The target is the Sigma D regulator from Gammaproteobacteria incertae sedis.

Target sequence: MYSGSGEERRARTKNMVDKWLAERQQMLVLYCKLAGVESFDPDKPEKQLLRDFCQLMVDYVAFGHFEVYDRITSGEERRGEVIKVAEAAYPRISEVTESVVSFNDKYDLADHEQSLEDLATDLSILGEELAGRIELEDKLVKALMR

Starting minibinder sequence: NELLEIVKEIAEELGYDDEDIERILKYLSEKKKKYKDKISRREELIILRIISKAQFKILEKRKKQ

Folding the sequences together gives this model.
């Protein structure tokens, strides 16, 4: 009988979604702190905040790829409505992942002093991209939870 | 496995040498969900970029079918 399997699937899905959304929230808190800084002091606090944001942003994005989309591409997820939503969202998801990686290359991986002159502009663009990704992910969450 | 084949192709297109490609493929095949503890920050970003592109190619192939 398959009904116990359905309850286990829903529990695993809820746990995954809860963790995914918790990582998103932690990242967004740091984004809002960074976006609210009017003047970057080169000394320290803003640079550590930027590094922490980069790290949480990568953790959030990686969770999506390794915990959610991997199930769809591997065939573990078989529900057609979930697959269709994921397929529709993925071109934009992939574009935003590239933006996230490029932002990290510029602001977190630099081994040398990095100019922060572009940071406000780059954060504004990144924020719009993350918002678009979140809207698409919410459609996927809704499909997953059915 | 389809994912690993596409990962290899993308890594080659991006210009990684054979040693790096072998390390990426081995890591993905052996430590999928536990990769965070054993890779550098730079490697994490490389893998993330490649995985994102590979998953896109898989999903695009399925849409044409």

All structures and outcomes described here are computed predictions, and none has been measured.

R42M/S52M is predicted to weaken binding sharply, so the starting design stays as the parent sequence. Both replacements lie in the binder's fourth helix. Met42 gives up the contact that Arg42 makes with target Leu109. Met52 reaches target His65 but cannot keep the serine's side-chain hydrogen bond to target Ser94. A long nonpolar group may suit this polar spot poorly, though the two effects cannot be separated.

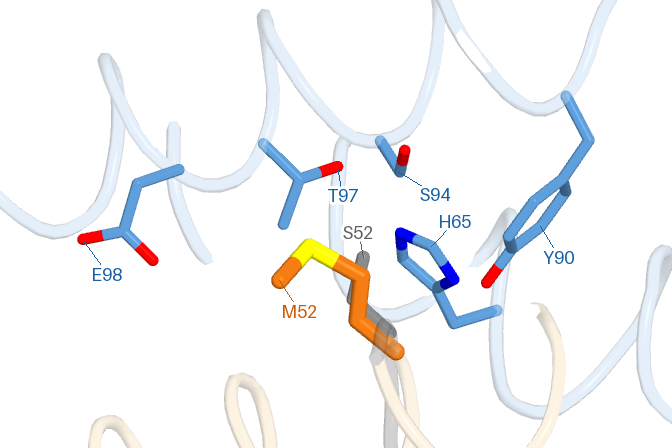
S52M beside target His65, Tyr90, Ser94 and Thr97, with the old side chain gray, the new one orange and target residues blue. In every panel, a dashed line is a polar contact in that particular model; the text goes by what most predictions agree on, which may be fewer bonds.

K33Y/L59F strengthens predicted binding and becomes the parent sequence. In the binder's third helix, Lys33 only grazes target Glu67, whereas Tyr33 hydrogen-bonds to it and lies against target Phe66. In the fourth helix, Phe59 keeps the leucine's contacts with target Thr73, Glu87 and Tyr90 and extends to Tyr69, Ile72 and Ala86. Both rings plausibly help by covering surface that the old side chains leave open.

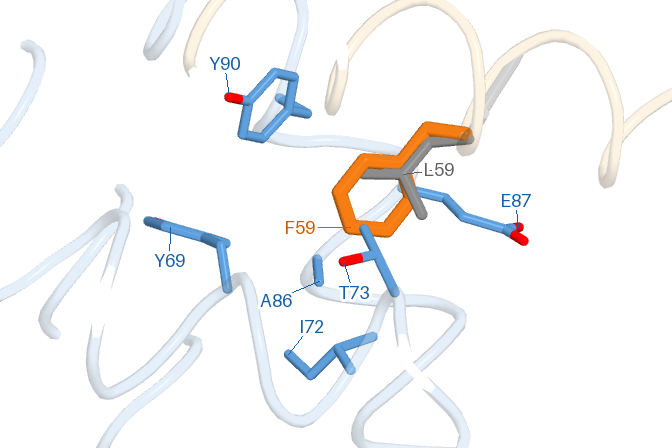
L59F among target Tyr69, Ile72, Thr73, Ala86, Glu87 and Tyr90.

With L28T/R42I, predicted binding is essentially unchanged, and the parent sequence stays. Position 28, in the binder's second helix, brushes target Phe66 as either leucine or threonine. Ile42 retains the contact with target Leu109 but loses the arginine's salt bridge to target Asp111, which suggests that this charge pair is dispensable.

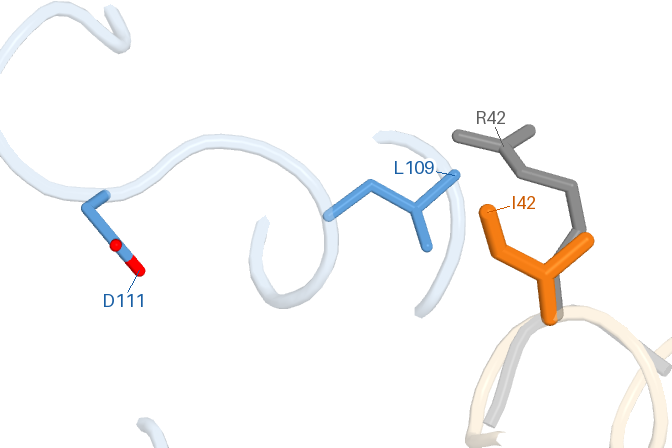
R42I next to target Leu109 and Asp111.

R49F/F59L is predicted to weaken binding and is set aside. Arg49, on the binder's fourth helix, forms salt bridges with target Glu98 and Asp105 and touches Val101. Phenylalanine offers no charge to this acidic patch and contacts only Glu98. Leu59 meanwhile withdraws from target Tyr69, Ile72, Ala86 and Glu87. Either loss could account for the result.

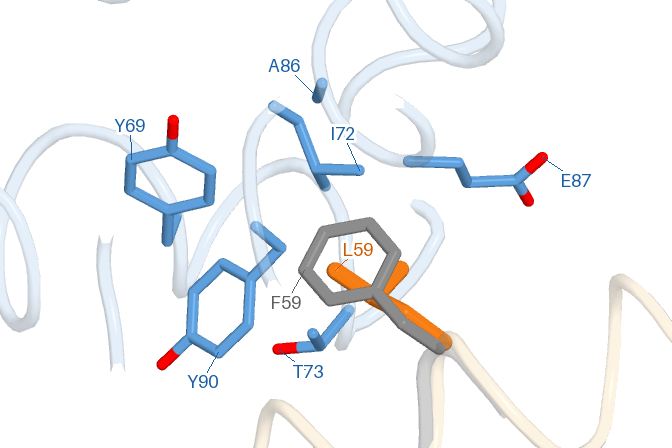
F59L with target Tyr69, Ile72, Thr73, Ala86, Glu87 and Tyr90.

For E44F/I51L, the prediction is stronger binding, and this variant is the new parent sequence. The binder's Glu44 holds a negative charge close to target Asp59. Phe44 removes that likely repulsion, keeps the contact with target Val58 and adds the nonpolar Ala62 and Phe66. Two turns along the helix, Leu51 meets target His65 as well as Phe66. The pair seems a better match for this hydrophobic patch, even though binder Leu48 loses contact with target Val61, Thr97 and Val101.

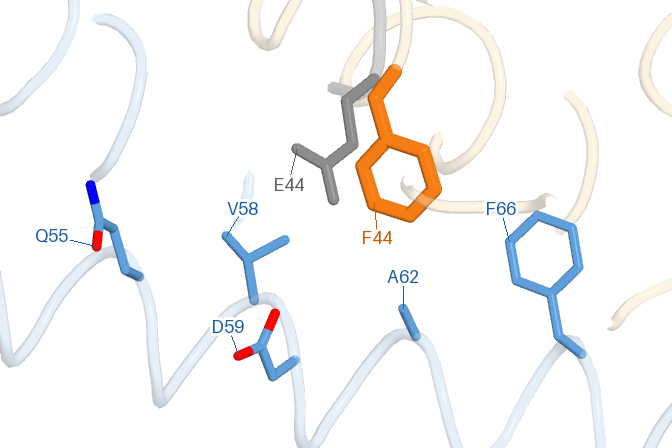
E44F near target Val58, Asp59, Ala62 and Phe66.

R41F/L51M makes no appreciable difference to predicted binding and is not kept. The binder's Arg41 hydrogen-bonds to target Asn104 and the Cys54 backbone and pairs with Asp108. Phe41 forfeits these bonds and rests against target Gln55, Val58 and Asn104. Met51 stays on target Phe66 while exchanging His65 for Asp70. New packing may offset the lost polar bonds.

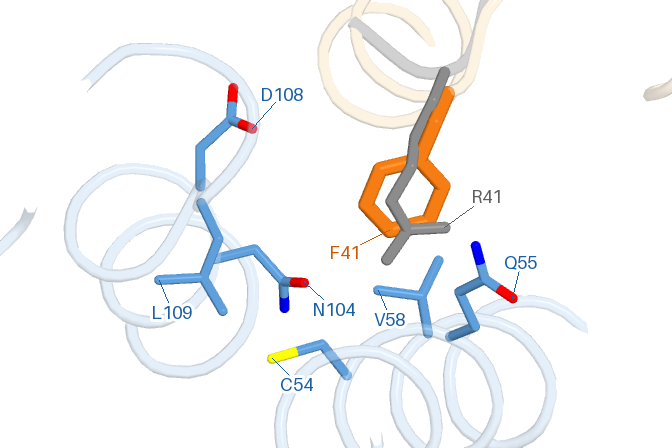
R41F with target Cys54, Gln55, Val58, Asn104 and Asp108.

F56A/K61E also leaves predicted binding about level, so the parent sequence stands. The binder's Phe56 covers target Tyr90, Pro91 and Ser94, while alanine reaches only Tyr90. Position 61 has no lasting contact with the target under either charge. The ring at 56 appears to contribute less than its contacts would suggest.

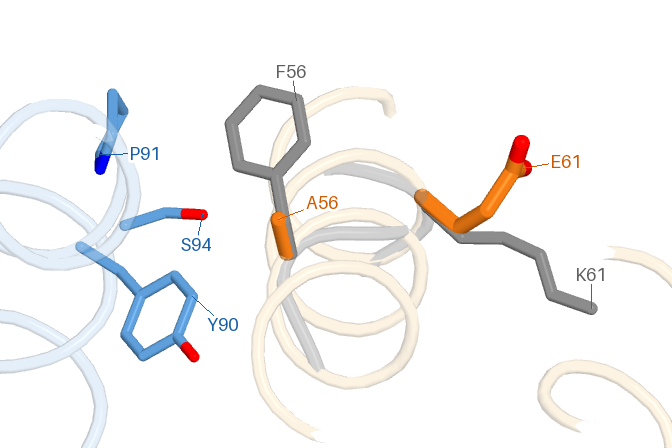
F56A/K61E, with target Tyr90, Pro91 and Ser94.

L28P/S52P is predicted to weaken binding greatly and is dropped. Pro28 still touches target Phe66. Pro52 keeps the backbone hydrogen bond to target Tyr90 and meets His65 and Thr97, but loses the serine's bond to Ser94. Proline lacks the amide hydrogen that a helix relies on, so strain in the binder's second and fourth helices may matter more than these modest contact changes.

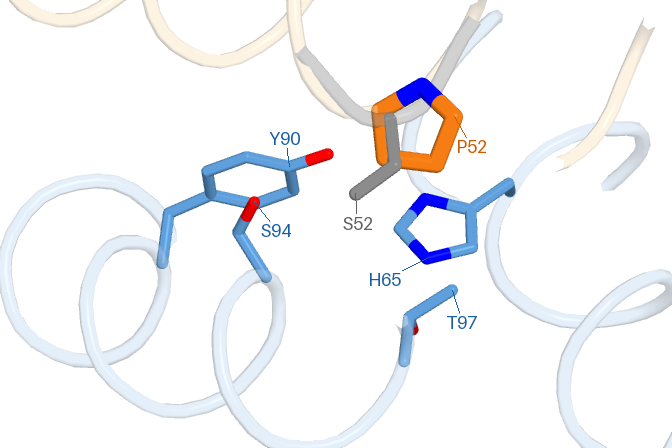
S52P beside target His65, Tyr90, Ser94 and Thr97.

R41Q/R49W/S52Y/F56N brings a large weakening of predicted binding and is discarded. Gln41 loses the arginine's hydrogen bonds and its salt bridge to target Asp108. Trp49 makes no lasting contact, abandoning target Glu98 and Asp105. Tyr52 spreads over target His65, Thr97 and Glu98 without bonding to Ser94, and Asn56 retains only target Tyr90. Polar interactions vanish all along the binder's fourth helix, so no single replacement can be blamed.

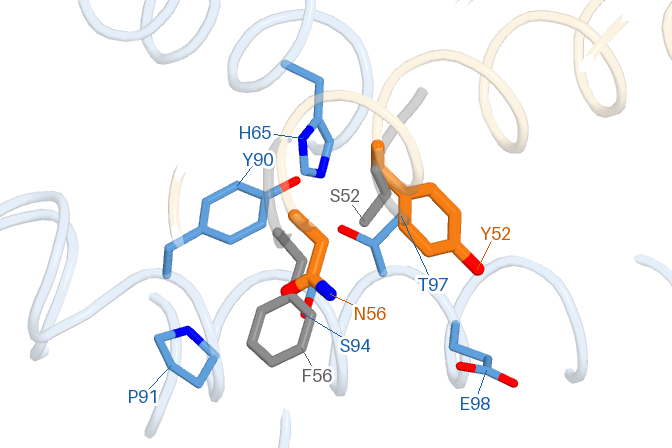
S52Y and F56N with target His65, Tyr90, Pro91, Ser94, Thr97 and Glu98.

Predicted binding holds steady with L45I/I58V, and the parent sequence is retained. The binder's Ile45 keeps target Val58 and Val101 but releases Leu109. Valine at binder position 58 touches target Thr73 just as isoleucine does. Nearby, binder Arg41 shifts from target Cys54 and Asn104 to the Gln55 backbone and Asp59. Both replaced sites seem tolerant of a similar aliphatic side chain.

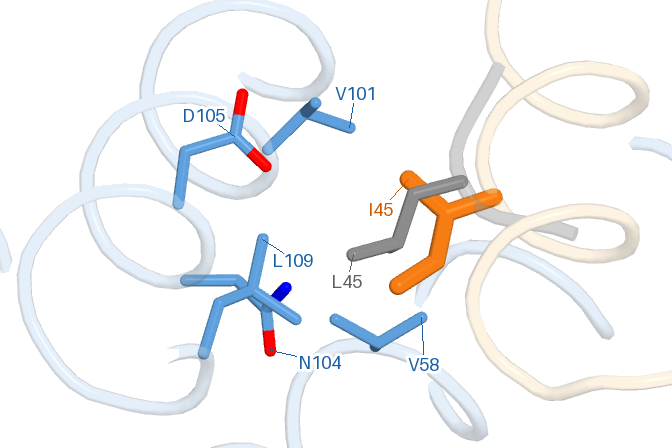
L45I near target Val58, Val101, Asn104 and Leu109.

K32G/L45I/S52N/I58V is predicted to strengthen binding and takes over as the parent sequence. Since L45I/I58V alone is neutral, the gain probably comes from positions 32 and 52. Asn52 keeps the serine's interactions, adds hydrogen bonds to target Tyr90 and the Ser94 backbone, and fits against His65. Its compact amide can both donate and accept hydrogen bonds, which suits these polar neighbors.

In the binder's third helix, Gly32 skims target Phe66, where lysine makes no lasting contact, and the adjacent Tyr33 gains a hydrogen bond to target Glu23. Asn52 offers the clearer explanation, but Gly32 may share the credit.

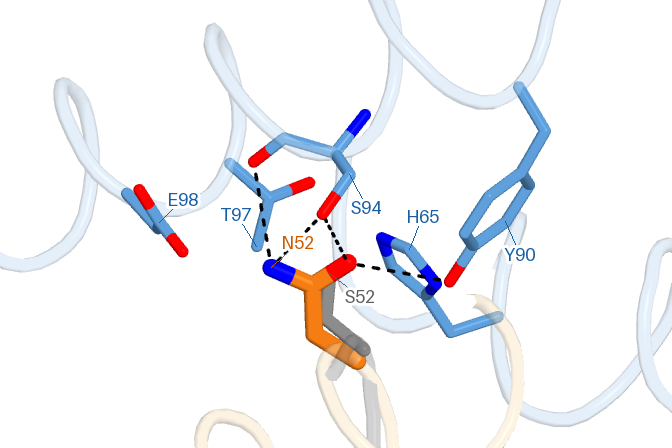
S52N among target His65, Tyr90, Ser94 and Thr97.

Y33K/R41Q/L48M/K53I weakens predicted binding severely and is not carried forward. The binder's Tyr33 hydrogen-bonds to target Glu23 and the Asp59 backbone and lies across Ala62, Phe63, Phe66 and Glu67. Lysine keeps only a glancing contact with Glu67. Gln41 loses the salt bridge to target Asp59, Met48 trades target Thr97 for Val61 and Phe66, and Ile53 gives up a faint contact with target Glu98. The missing tyrosine is the most conspicuous loss, though it is not isolated.

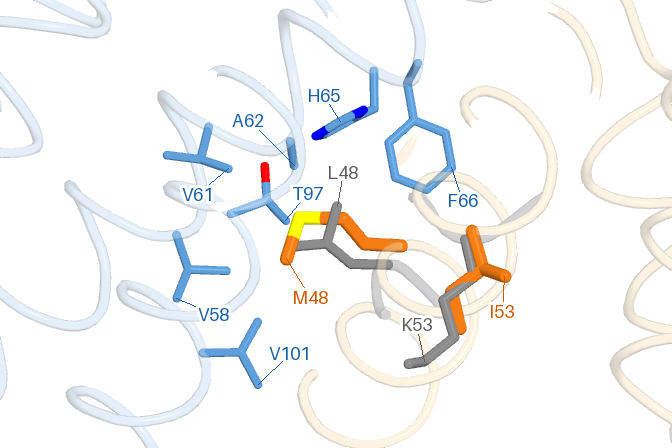
L48M/K53I, with target Val61, Ala62, His65, Phe66 and Thr97.

Under G32N/L48P, binding is predicted to be much weaker, and the parent sequence remains. The binder's Leu48 sits between target Ala62, His65 and Thr97. Proline reaches only Ala62 and probably distorts the middle of the main binding helix. Asn32 loses the light contact with target Phe66, and binder Tyr33 loses its hydrogen bonds to target Glu23 and Asp59, so the disturbance involves the third helix too.

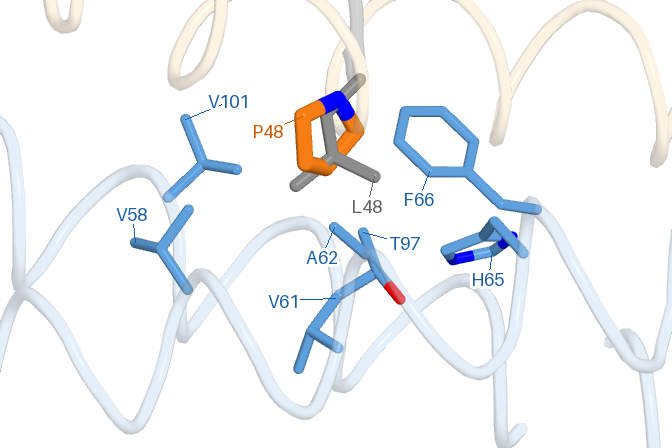
L48P with target Ala62, His65 and Thr97.

L48H/Q55P is predicted to weaken binding drastically and is set aside. The variant cannot be placed on the target with confidence, so its contacts are unknown. In the parent sequence, binder Gln55 hydrogen-bonds to target His65 and Tyr90 and nestles against Tyr69 and Thr73. Proline cannot make those side-chain bonds and may bend the helix, while histidine puts a polar ring in place of the nonpolar Leu48.

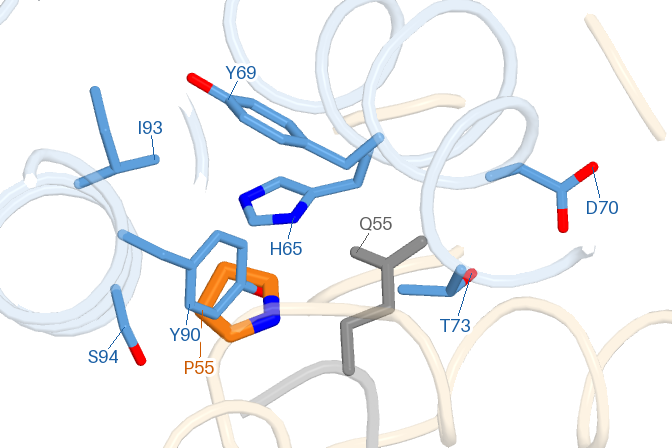
Q55P, with the variant laid onto the earlier design's pose, near target His65, Tyr69, Thr73 and Tyr90.

G32A/F59M lowers the predicted binding strength and is not adopted. Ala32 lacks the glycine's slight contact with target Phe66. Met59 preserves most of the phenylalanine's contacts but misses target Ala86. Together with the earlier leucine variant, this suggests that a broad, rigid ring fills the site better than an aliphatic chain, although both comparisons include a second replacement.

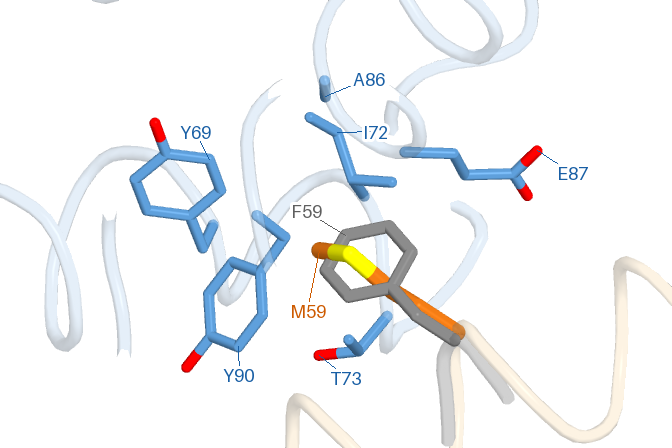
F59M among target Tyr69, Ile72, Thr73, Ala86, Glu87 and Tyr90.

Y33K/N52S, which restores two starting residues, is predicted to weaken binding, so the parent sequence is unchanged. Lys33 has no lasting contact with the surface around target Phe66 that tyrosine covers. Ser52 still hydrogen-bonds to target Ser94 and, through its own backbone, to Tyr90, but lacks the asparagine's additional bonds and its fit against His65 and Thr97. The result is consistent with a role for either Tyr33 or Asn52, or both.

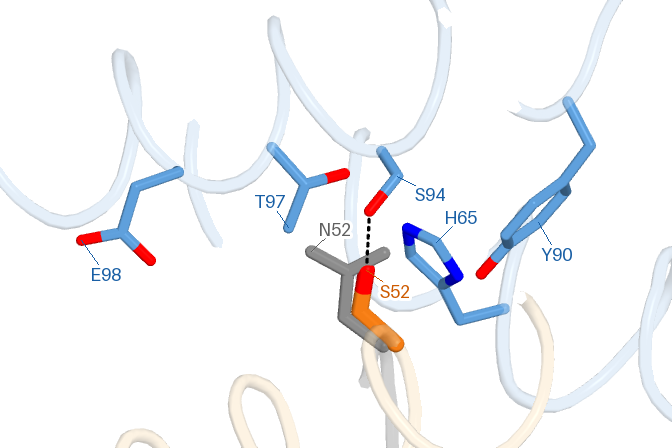
N52S beside target His65, Tyr90, Ser94 and Thr97.

Weaker binding is predicted for I45N/R49Q, and it is dropped. The binder's Ile45 lies against target Val58 and Val101, whereas the polar asparagine only grazes Val58 and Asn104. Gln49 stays in contact with target Val101 but has no charge to pair with Asp105. The variant thus gives up both hydrophobic contact and a salt bridge on adjacent helical turns.

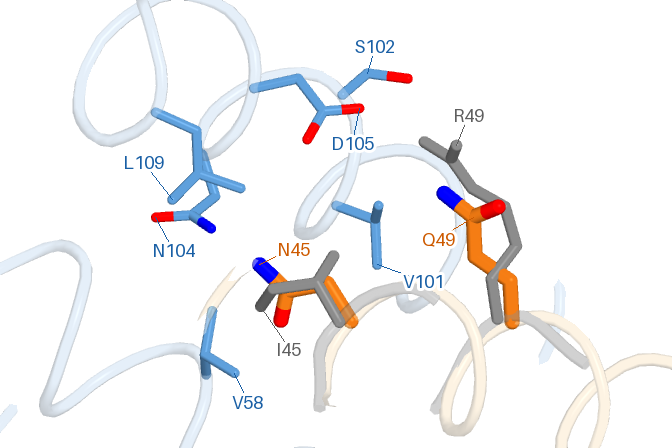
I45N/R49Q near target Val58, Val101, Asn104 and Asp105.

R41Y/R49N is expected to weaken binding and is not kept. Tyr41 remains beside target Gln55 and hydrogen-bonds to Asn104, but loses the salt bridge to Asp59, which binder Lys36 takes up. The short Asn49 reaches neither target Val101 nor Asp105. Because a ring at position 41 is tolerated in R41F/L51M, the loss of Arg49 is the likelier cause.

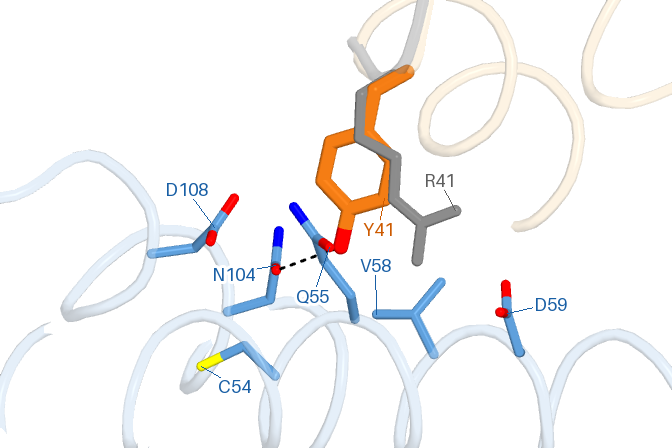
R41Y with target Gln55, Val58, Asp59 and Asn104.

L48Y/F56M is predicted to weaken binding substantially and is discarded. Tyr48 keeps the leucine's partners and adds target Val58, Val61, Phe66 and Val101. Met56 touches target Tyr90 and Pro91 as phenylalanine does, while binder Phe59 loses target Tyr69. These contacts alone do not explain so large a drop. Position 56 tolerates alanine in an earlier variant, so one inference is that the bulky, hydroxyl-bearing ring at 48 crowds a site better suited to leucine.

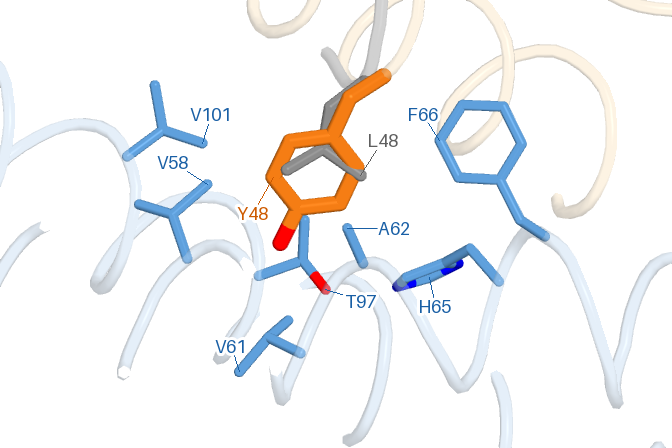
L48Y among target Val58, Val61, Ala62, His65, Phe66, Thr97 and Val101.

The best design overall is the last parent sequence, which carries K32G/K33Y/E44F/L45I/I51L/S52N/I58V/L59F. It is predicted to bind far more strongly than the starting design, and its interface is modelled with confidence.

Final sequence: NELLEIVKEIAEELGYDDEDIERILKYLSEKGYKYKDKISRREFIIILRILNKAQFKVFEKRKKQ

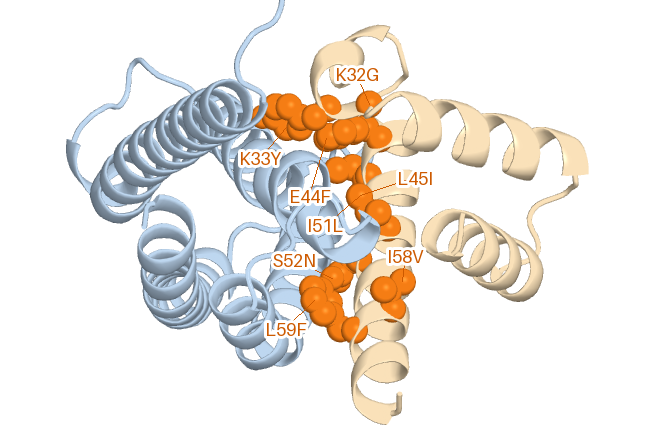
The whole final complex, with the target pale blue, the binder pale orange and side chains that differ from the start as orange spheres.

Against this target, the predictions favor an unbroken binder helix spanning positions 41 to 63, supported by Tyr33 from the neighboring helix. Most replacements come in groups, so the preferences at single positions are inferences. The surface around target Ala62 and Phe66 favors aromatic rings at binder positions 33 and 44, with leucines at 48 and 51. Binder position 45 suits leucine or isoleucine against target Val58 and Val101, and position 59 suits phenylalanine against target Tyr69, Ile72, Ala86 and Tyr90.

Between these nonpolar sites, the predictions favor hydrogen-bonding amides: binder Asn52 toward target Tyr90 and Ser94, and binder Gln55 toward target His65 and Tyr90. Binder Arg49 complements the acidic patch at target Glu98 and Asp105, and every variant that replaces it has weaker predicted binding. Binder positions 42, 56, 58 and 61 appear more forgiving, and position 41 can accept phenylalanine in at least one setting.

The predictions argue against proline in the binder's helices, bulky side chains at 52, a negative charge at 44 beside target Asp59, and a polar residue at 45. They also favor leaving Leu48 in place, since every variant that changes it is predicted to bind much more weakly, even when the new side chain touches more of the target.